# Designing a minibinder against an AAA family ATPase

The target is an AAA family ATPase, possibly a single domain of it.

Target sequence: MKRLLLLSGPVASGKTSVSAALQELHGFVPISSGYFLRTQLTARNEPLDRHHLQELGDSLDKSTDFSWLIEAVANPAIQDQPAVENWLLDAVRKPRQVELFRVRFGNAVRHVHIVAPEPVLQQRYVVRGTADLNEYLASVAHPNEQSARSLSDLADKVLDTHMYSPFQIAGQIMEIWEM

Starting binder: MMTKAELKEIRDELFENVKTEEEYQEALEAFVKALRRYRRENGLEEYDEKTLLEMLLDYYNGYYY

This is the structural model for those sequences.
């Protein structure tokens, strides 16, 4: 492994489009925490709705001191495909998660926070997801969303999807390892 | 013409009692088609299903914790 990218950013910031561009242009392989959580809920015969996913993620953070993303998700994926050089994780939400990745993987780790102006985020969320304004405001108020938004302070770089296309942002991300 | 409230009802119904990865992926696919129909009927910018899925996942990935 040469590169482990941690992506963070607000809902509707364009993280998924940036992730797709990195996969297409630079051979990144995604690590899915969402898939892991759904697999765990399925094994428990529990619904795969937002509430159950949220509660399980919070429970794992608490019971493992945030290490589950490394020990149960990232490490098994990386060990299963030792020839893969570029990995991305697009679901970091807590400062402690970022810190643990930096300690474990050292200089291979870069953290990029994806943003857009608040009015742009709101328009994307309401239009794309067909959510109403109250749903958007509730999402923004959620503690996990506030935690995810705070990660800009820890990131190696903050990149704006209103200013640049996902392909342009993917190229800028690659430059971070050249520093 | 499909309304925003009707699209929300479709979303809620499609994801009700989903318990397996196969059911989850089927619900996503079905909702992307409904979202595409909603956008077309309401004169909104049209995107292919892959693009709509990426936009939708950007919405949900930020909230599954």
């Amino acid at each position: 492994m040469k590169r482990l990218l941690l992506l963070s950013g607000p809902v509707a910031s364009g993280k998924t489009s940036v992730s797709a561009a990195l996969q297409e242009l630079h051979g990144f392989v995604p690590i899915s925490s969402g898939y892991f959580l759904r697999t765990q809920l399925t094994a428990r015969n529990e619904p795969l709705d937002r509430h159950h996913l949220q509660e399980l993620g919070d429970s794992l953070d608490k019971s493992t001191d945030f290490s589950w993303l490394i020990e149960a998700v990232a490490n098994p994926a990386i060990q299963d495909q030792p020839a893969v050089e570029n990995w991305l994780l697009d679901a970091v939400r807590k400062p402690r998660q970022v810190e643990l990745f930096r300690v474990r993987f050292g200089n291979a780790v870069r953290h990029v926070h994806i943003v857009a102006p608040e009015p742009v985020l709101q328009q994307r969320y309401v239009v794309r997801g067909t959510a109403d304004l109250n749903e958007y405001l509730a999402s923004v108020a959620h503690p996990n969303e506030q935690s995810a938004r705070s990660l800009s302070d820890l990131a190696d770089k903050v990149l704006d999807t209103h200013m640049y296309s996902p392909f342009q942002i993917a190229g800028q991300i690659m430059e971070i390892w050249e520093m | 013409m499909m309304t925003k409230a009707e699209l929300k009802e479709i979303r809620d119904e499609l994801f009700e009692n989903v318990k397996t990865e196969e059911e989850y992926q089927e619900a996503l696919e079905a909702f992307v088609k409904a979202l595409r129909r909603y956008r077309r009927e309401n004169g909104l910018e049209e995107y292919d299903e892959k693009t709509l899925l990426e936009m939708l996942l950007d919405y949900y990935n930020g909230y599954y914790y």

All structures and binding effects here are computed predictions, not measurements.

## Design 1: lysine 4 to arginine, tyrosine 38 to glutamine, tyrosine 65 to phenylalanine

Do these binder substitutions strengthen, weaken or preserve binding?

Prediction: They weaken it, so the starting design stays.

In helix 1, Arg4 trades lysine's contacts with target Thr130 and Ala131 for a backbone hydrogen bond at target Val126. The terminal Phe65 loses tyrosine's packing against target Gly57, Trp68 and Arg93. Position 38 makes no lasting contact either way.

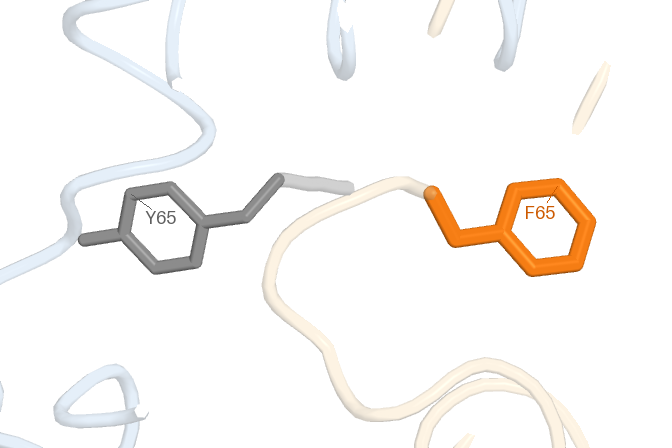
Tyrosine 65 to phenylalanine, with the old side chain gray and the new orange; target residues, blue in these close-ups, are too distant to appear. Each close-up shows one of several predicted models, with close polar atoms joined by dashes; a bond that most other predictions lack is treated as absent in the text.

## Design 2: phenylalanine 31 to leucine, glutamate 54 to leucine, tyrosine 65 to phenylalanine

How would you rate these substitutions?

Prediction: Beneficial, most likely. All three carry forward.

Leu31 in helix 2 rests against target Thr130, which phenylalanine only grazed. Leu54 in helix 3 keeps contact with target Thr16 and adds Ala20, whose methyl group suits a nonpolar neighbor. Phe65 again loses tyrosine's packing, so the leucines are the likelier source of the gain.

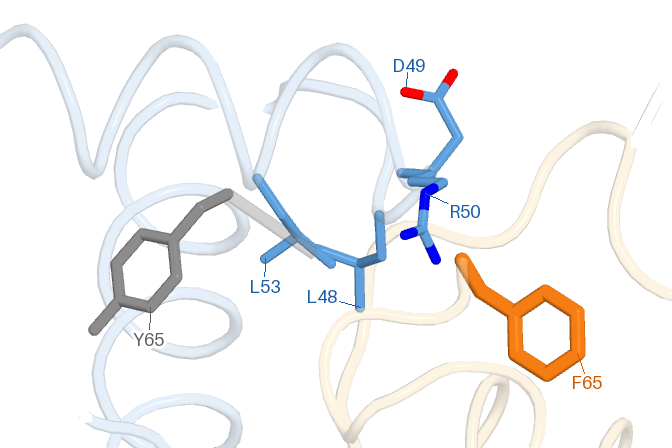
Tyrosine 65 to phenylalanine, with target Leu48, Asp49, Arg50 and Leu53.

## Design 3: lysine 19 to glutamine, leucine 56 to valine, tyrosine 64 to phenylalanine

Does this variant bind more tightly or more loosely than the best design so far?

Prediction: More loosely.

Gln19, in the loop after helix 1, keeps the backbone hydrogen bond to target Thr42 but loses lysine's packing along Asn45, Glu46 and Pro47. Val56 loses a faint contact. These losses may outweigh Phe64's added packing against target Leu53, Gln54 and Arg93.

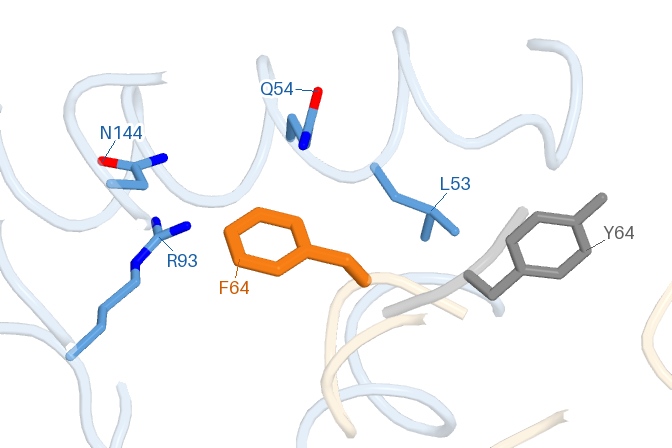
Tyrosine 64 to phenylalanine, with target Leu53, Gln54 and Arg93.

## Design 4: arginine 39 to glutamate, aspartate 58 to glutamate, tyrosine 59 to leucine

Following these substitutions, how does binding compare with the best design so far?

Prediction: It is far worse.

Asp58 in helix 3 hydrogen-bonds to the backbone of target Gly14, Lys15 and Thr16, a loop of the kind that cradles phosphate in ATPases. Glutamate, one carbon longer, loses that grip, and the binder shifts. Leu59 keeps only target Tyr125 from tyrosine's broad contact patch, while position 39 remains marginal.

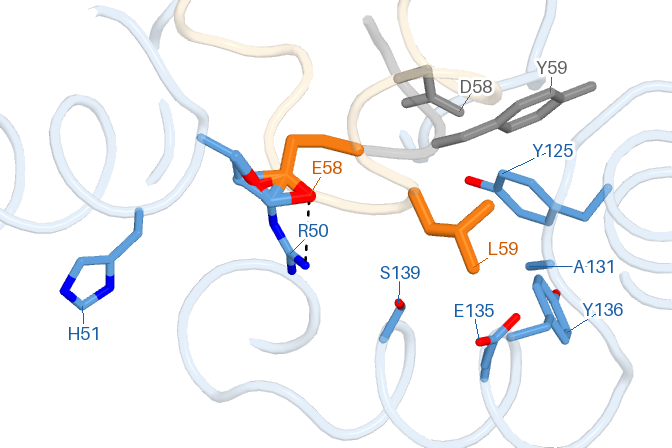
Aspartate 58 to glutamate and tyrosine 59 to leucine, with target Arg50, Tyr125 and Glu135.

## Design 5: arginine 11 to leucine, arginine 39 to aspartate, leucine 56 to valine

Do these substitutions leave binding better or worse?

Prediction: Much worse.

Arg11 forms a salt bridge with target Glu135 and hydrogen bonds with Thr130; leucine can do neither. The binder moves, and its Lys4 and Leu7 lose contacts too. Asp39 gains a salt bridge with target Arg124, apparently too little compensation, and Val56 hardly engages.

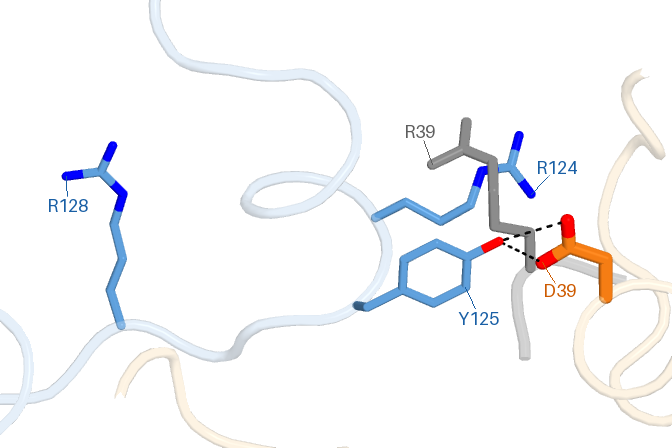
Arginine 39 to aspartate, with target Arg124, Tyr125 and Arg128.

## Design 6: arginine 11 to asparagine, arginine 39 to glutamine, aspartate 58 to tyrosine

Should this design be a priority to make?

Prediction: No; binding falls sharply.

No reliable bound arrangement emerges, so the new contacts are unknown. Asparagine lacks Arg11's reach and charge, and tyrosine is probably too bulky for the loop around Asp58. Arg39 had little contact to lose.

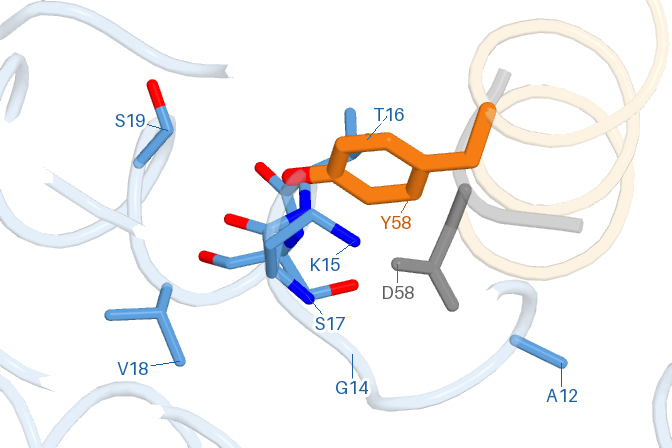
Aspartate 58 to tyrosine, laid onto the earlier pose, with target Gly14, Lys15 and Thr16.

## Design 7: leucine 54 to proline, asparagine 61 to proline, glycine 62 to serine

What is your best estimate of the effect on binding?

Prediction: It weakens.

Pro54 still meets target Thr16 and Ala20, and Ser62 gains Arg50, but Pro61 loses asparagine's hydrogen bonds to target Lys15 and Arg93. Prolines lack a backbone NH and may distort helix 3, which would explain why Asp58's contacts rearrange.

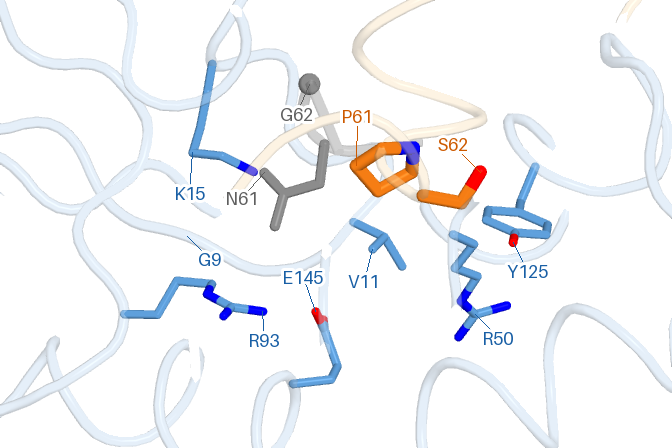
Asparagine 61 to proline and glycine 62 to serine, with target Lys15, Arg50 and Arg93.

## Design 8: valine 18 to threonine, leucine 57 to asparagine, asparagine 61 to leucine

How do these substitutions rate for binding?

Prediction: Neutral, most likely. They are not kept.

Thr18 resembles valine in shape and preserves both the packing and the backbone hydrogen bond with target Leu48. Asn57 leans on target Thr16. Leu61 gives up asparagine's hydrogen bonds, so these are either dispensable or offset by gains elsewhere.

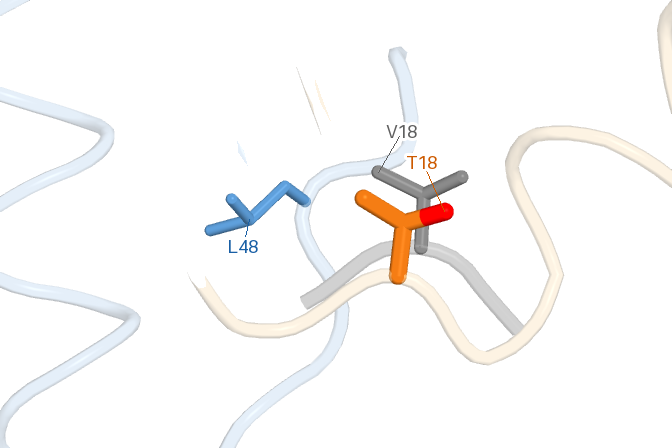
Valine 18 to threonine, with target Leu48.

## Design 9: leucine 57 to glutamine, aspartate 58 to asparagine, tyrosine 60 to leucine

Is binding tighter or looser than in the best design so far?

Prediction: Much looser.

The binder finds no dependable placement. Asparagine matches Asp58's size but lacks the charge that suits a cluster of backbone NH groups. Tyr60's hydrogen bonds to target Thr130 and Ala131 are also sacrificed, so the cause is not isolated. Leu57 was peripheral.

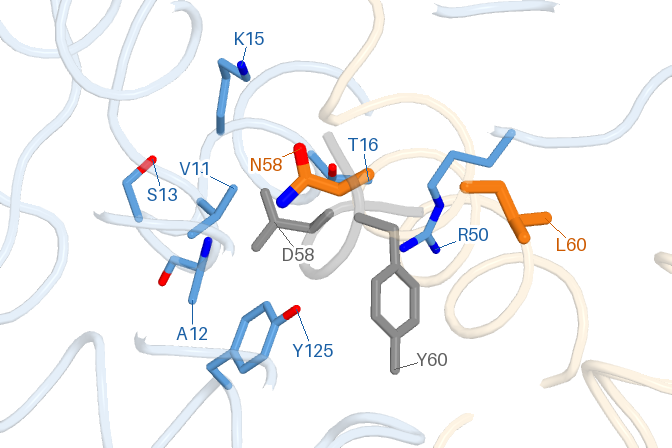
Aspartate 58 to asparagine and tyrosine 60 to leucine, with target Lys15, Thr16 and Tyr125.

## Design 10: lysine 4 to leucine, lysine 19 to threonine, tyrosine 60 to tryptophan

How does this binder compare with the best design so far?

Prediction: It binds worse.

Leu4 touches target Thr130 and Asp132 but cannot replace lysine's hydrogen bonds to the backbone of Val126, Gly129 and Ala131. Thr19 loses the packing along target Asn45 to Pro47. Trp60 abandons tyrosine's contacts and merely brushes target Arg50.

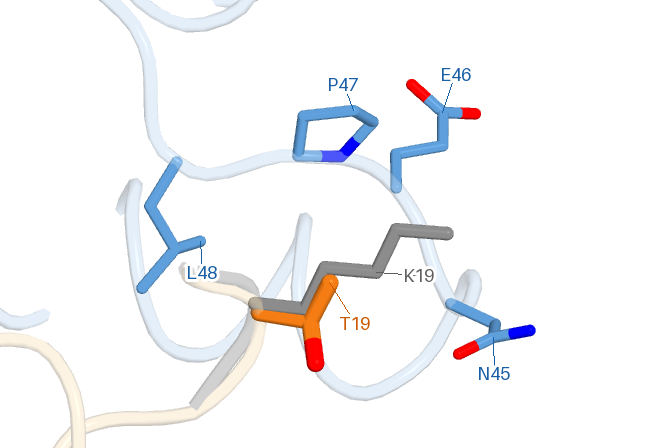
Lysine 19 to threonine, with target Asn45, Glu46, Pro47 and Leu48.

## Design 11: lysine 8 to alanine, lysine 19 to glutamine, leucine 54 to alanine

Is binding better or worse after these substitutions?

Prediction: Far worse.

Ala8 removes a salt bridge with target Asp132, Gln19 again loses lysine's packing, and Ala54 seems too small to cover target Thr16 and Ala20. The binder's Val18 also loses its backbone bond to target Leu48. The damage may be cumulative.

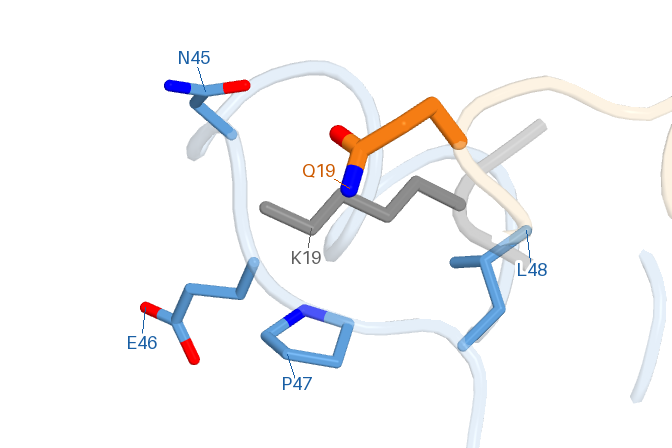
Lysine 19 to glutamine, with target Asn45, Glu46, Pro47 and Leu48.

## Design 12: leucine 7 to glutamine, lysine 8 to asparagine, phenylalanine 65 to asparagine

Would you prioritize this design?

Prediction: No; binding drops steeply.

Polar Gln7 loosens the packing against target Thr130, and Asn8 loses the salt bridge to Asp132. The binder's Lys4 and Arg11 shed hydrogen bonds too, suggesting that helix 1 holds as a unit. Asn65's new backbone bond to target Arg38 does not make up for this.

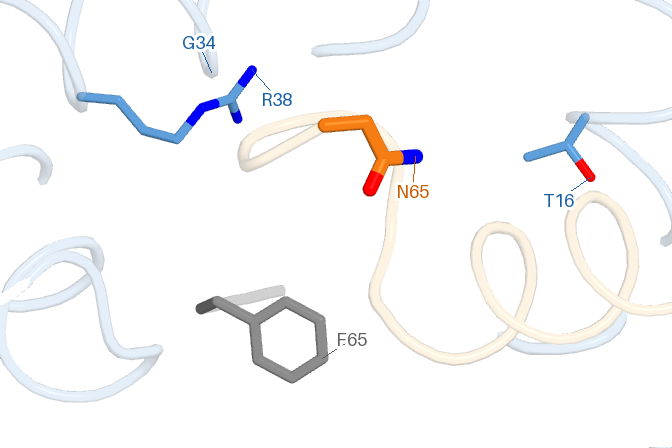
Phenylalanine 65 to asparagine, with target Thr16, Gly34 and Arg38.

## Design 13: lysine 4 to threonine, lysine 19 to histidine, glutamate 21 to aspartate

Do these substitutions strengthen, weaken or preserve binding?

Prediction: They weaken it greatly.

No trustworthy complex is modelled. Glu21 in helix 2 lies against target Tyr35 and pairs with Arg38; aspartate keeps the charge but may fall short. Both contact-making lysines disappear as well, so no single substitution can be blamed.

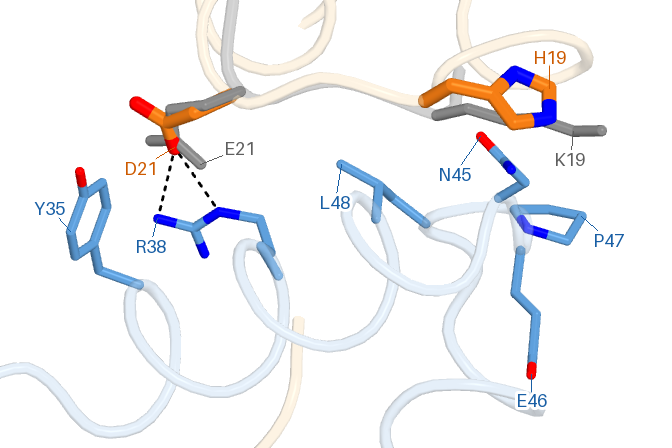
Lysine 19 to histidine and glutamate 21 to aspartate, with target Tyr35, Arg38 and Asn45 to Leu48.

## Design 14: tyrosine 24 to phenylalanine, tyrosine 64 to arginine, phenylalanine 65 to alanine

How would you rate this combination?

Prediction: Very harmful, most likely.

Phe24 retains the packing against target Arg38. Arg64 and Ala65 leave light contacts around target Arg50 for the neighborhood of Glu145. The binder shifts, and its Asp58 stops packing against target Ala12. These local changes do not clearly explain so large a drop.

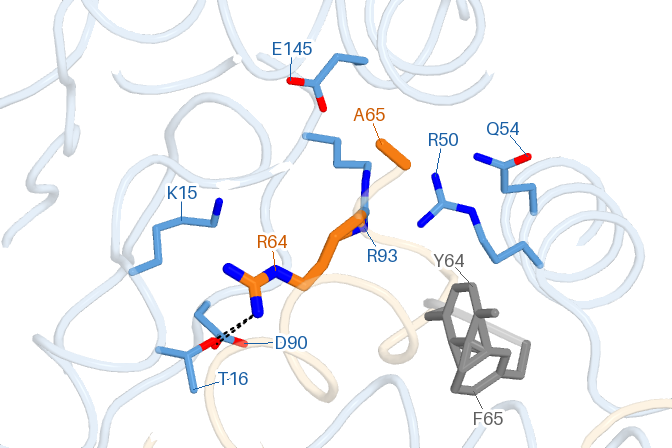
Tyrosine 64 to arginine and phenylalanine 65 to alanine, with target Arg50, Arg93 and Glu145.

## Design 15: glutamate 21 to histidine, aspartate 58 to asparagine, tyrosine 63 to tryptophan

Does this variant bind more tightly or more loosely?

Prediction: Far more loosely.

Its position on the target is uncertain. Two negative charges vanish, one paired with target Arg38 and one held by the loop around target Lys15. Tryptophan may also crowd the spot where Tyr63 meets target Gly34, Leu37 and Arg93.

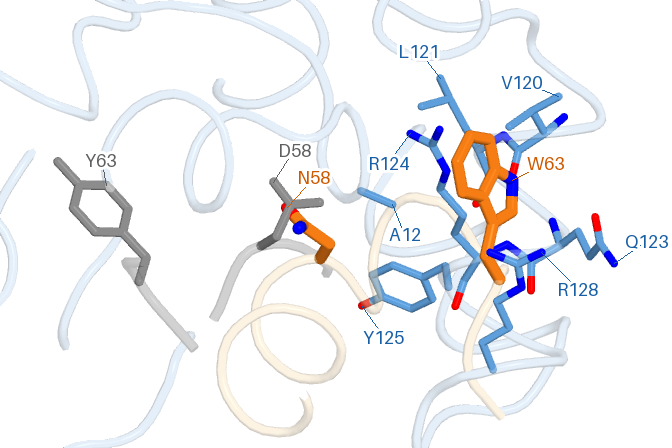
Aspartate 58 to asparagine and tyrosine 63 to tryptophan, laid onto the earlier pose, with target Ala12, Arg124, Tyr125 and Arg128.

## Design 16: lysine 4 to glutamate, tyrosine 24 to glutamate, leucine 31 to phenylalanine

Following these substitutions, how does binding compare?

Prediction: It is much worse.

No convincing pose results. Glu4 would probably repel the target backbone carbonyls that welcome lysine. Glu24 removes the ring lying against target Arg38, and Phe31 restores a residue that previously made little contact with target Thr130.

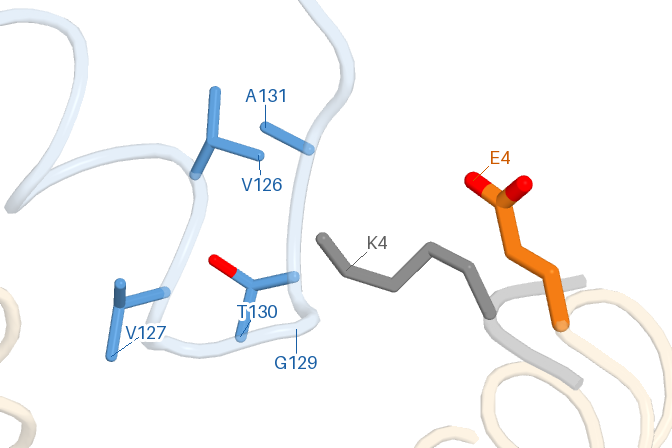
Lysine 4 to glutamate, with target Val126, Gly129 and Ala131.

## Design 17: tyrosine 59 to aspartate, tyrosine 60 to phenylalanine, asparagine 61 to serine

Do these substitutions leave binding better or worse?

Prediction: Better. All three carry forward.

Asp59 gives up much of tyrosine's packing but keeps target Tyr125 and forms a salt bridge with Arg128. Ser61 preserves the hydrogen bonds to target Lys15 and Arg93, while Phe60 loses tyrosine's. The new charge pair plausibly drives the gain, though it is not tested alone.

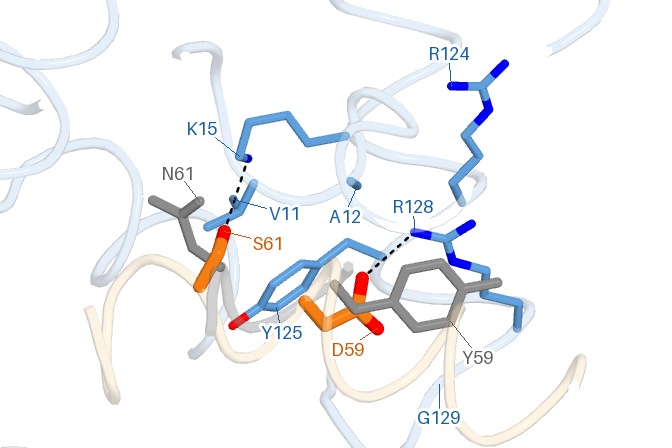
Tyrosine 59 to aspartate and asparagine 61 to serine, with target Lys15, Tyr125 and Arg128.

## What the target wants from a binder

Design 17 is the best overall, with a confidently modelled interface and better predicted binding than the start. It combines its own substitutions with those of design 2.

Final binder: MMTKAELKEIRDELFENVKTEEEYQEALEALVKALRRYRRENGLEEYDEKTLLLMLLDDFSGYYF

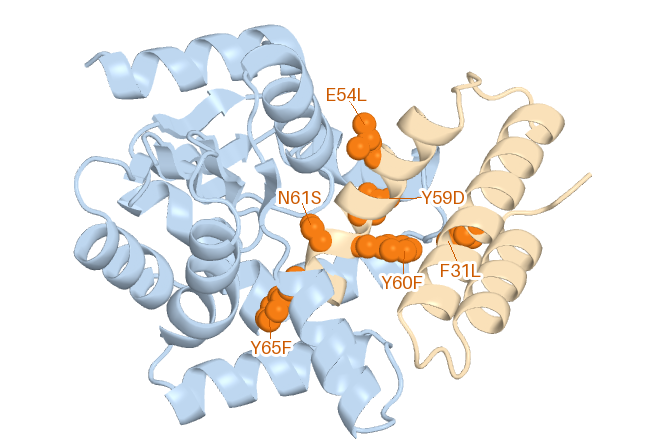
The final complex, with the target pale blue, the binder pale orange and the changed side chains as orange spheres.

Because substitutions always come in groups, each preference is an inference. The predictions most clearly favor a short, negatively charged Asp58 against the backbone of target Ser13 to Lys15; every design replacing it fares far worse. Beside it, they favor Asp59 facing target Arg128, and Leu54 covering target Thr16 and Ala20.

On helix 1, they favor long, positive side chains: Lys4 for the target backbone at Val126, Gly129 and Ala131, Lys8 for target Asp132 and Arg11 for target Glu135. Nonpolar Leu7 and Leu31 suit target Thr130. Across the interface, they favor Lys19 along target Asn45 and Pro47, with Glu21 and an aromatic residue 24 at target Arg38. Binder positions 18, 57 and 61 appear more forgiving.

The predictions argue against lengthening or neutralizing Asp58, removing or reversing helix 1's interface charges, shortening Lys19 and putting prolines in helix 3.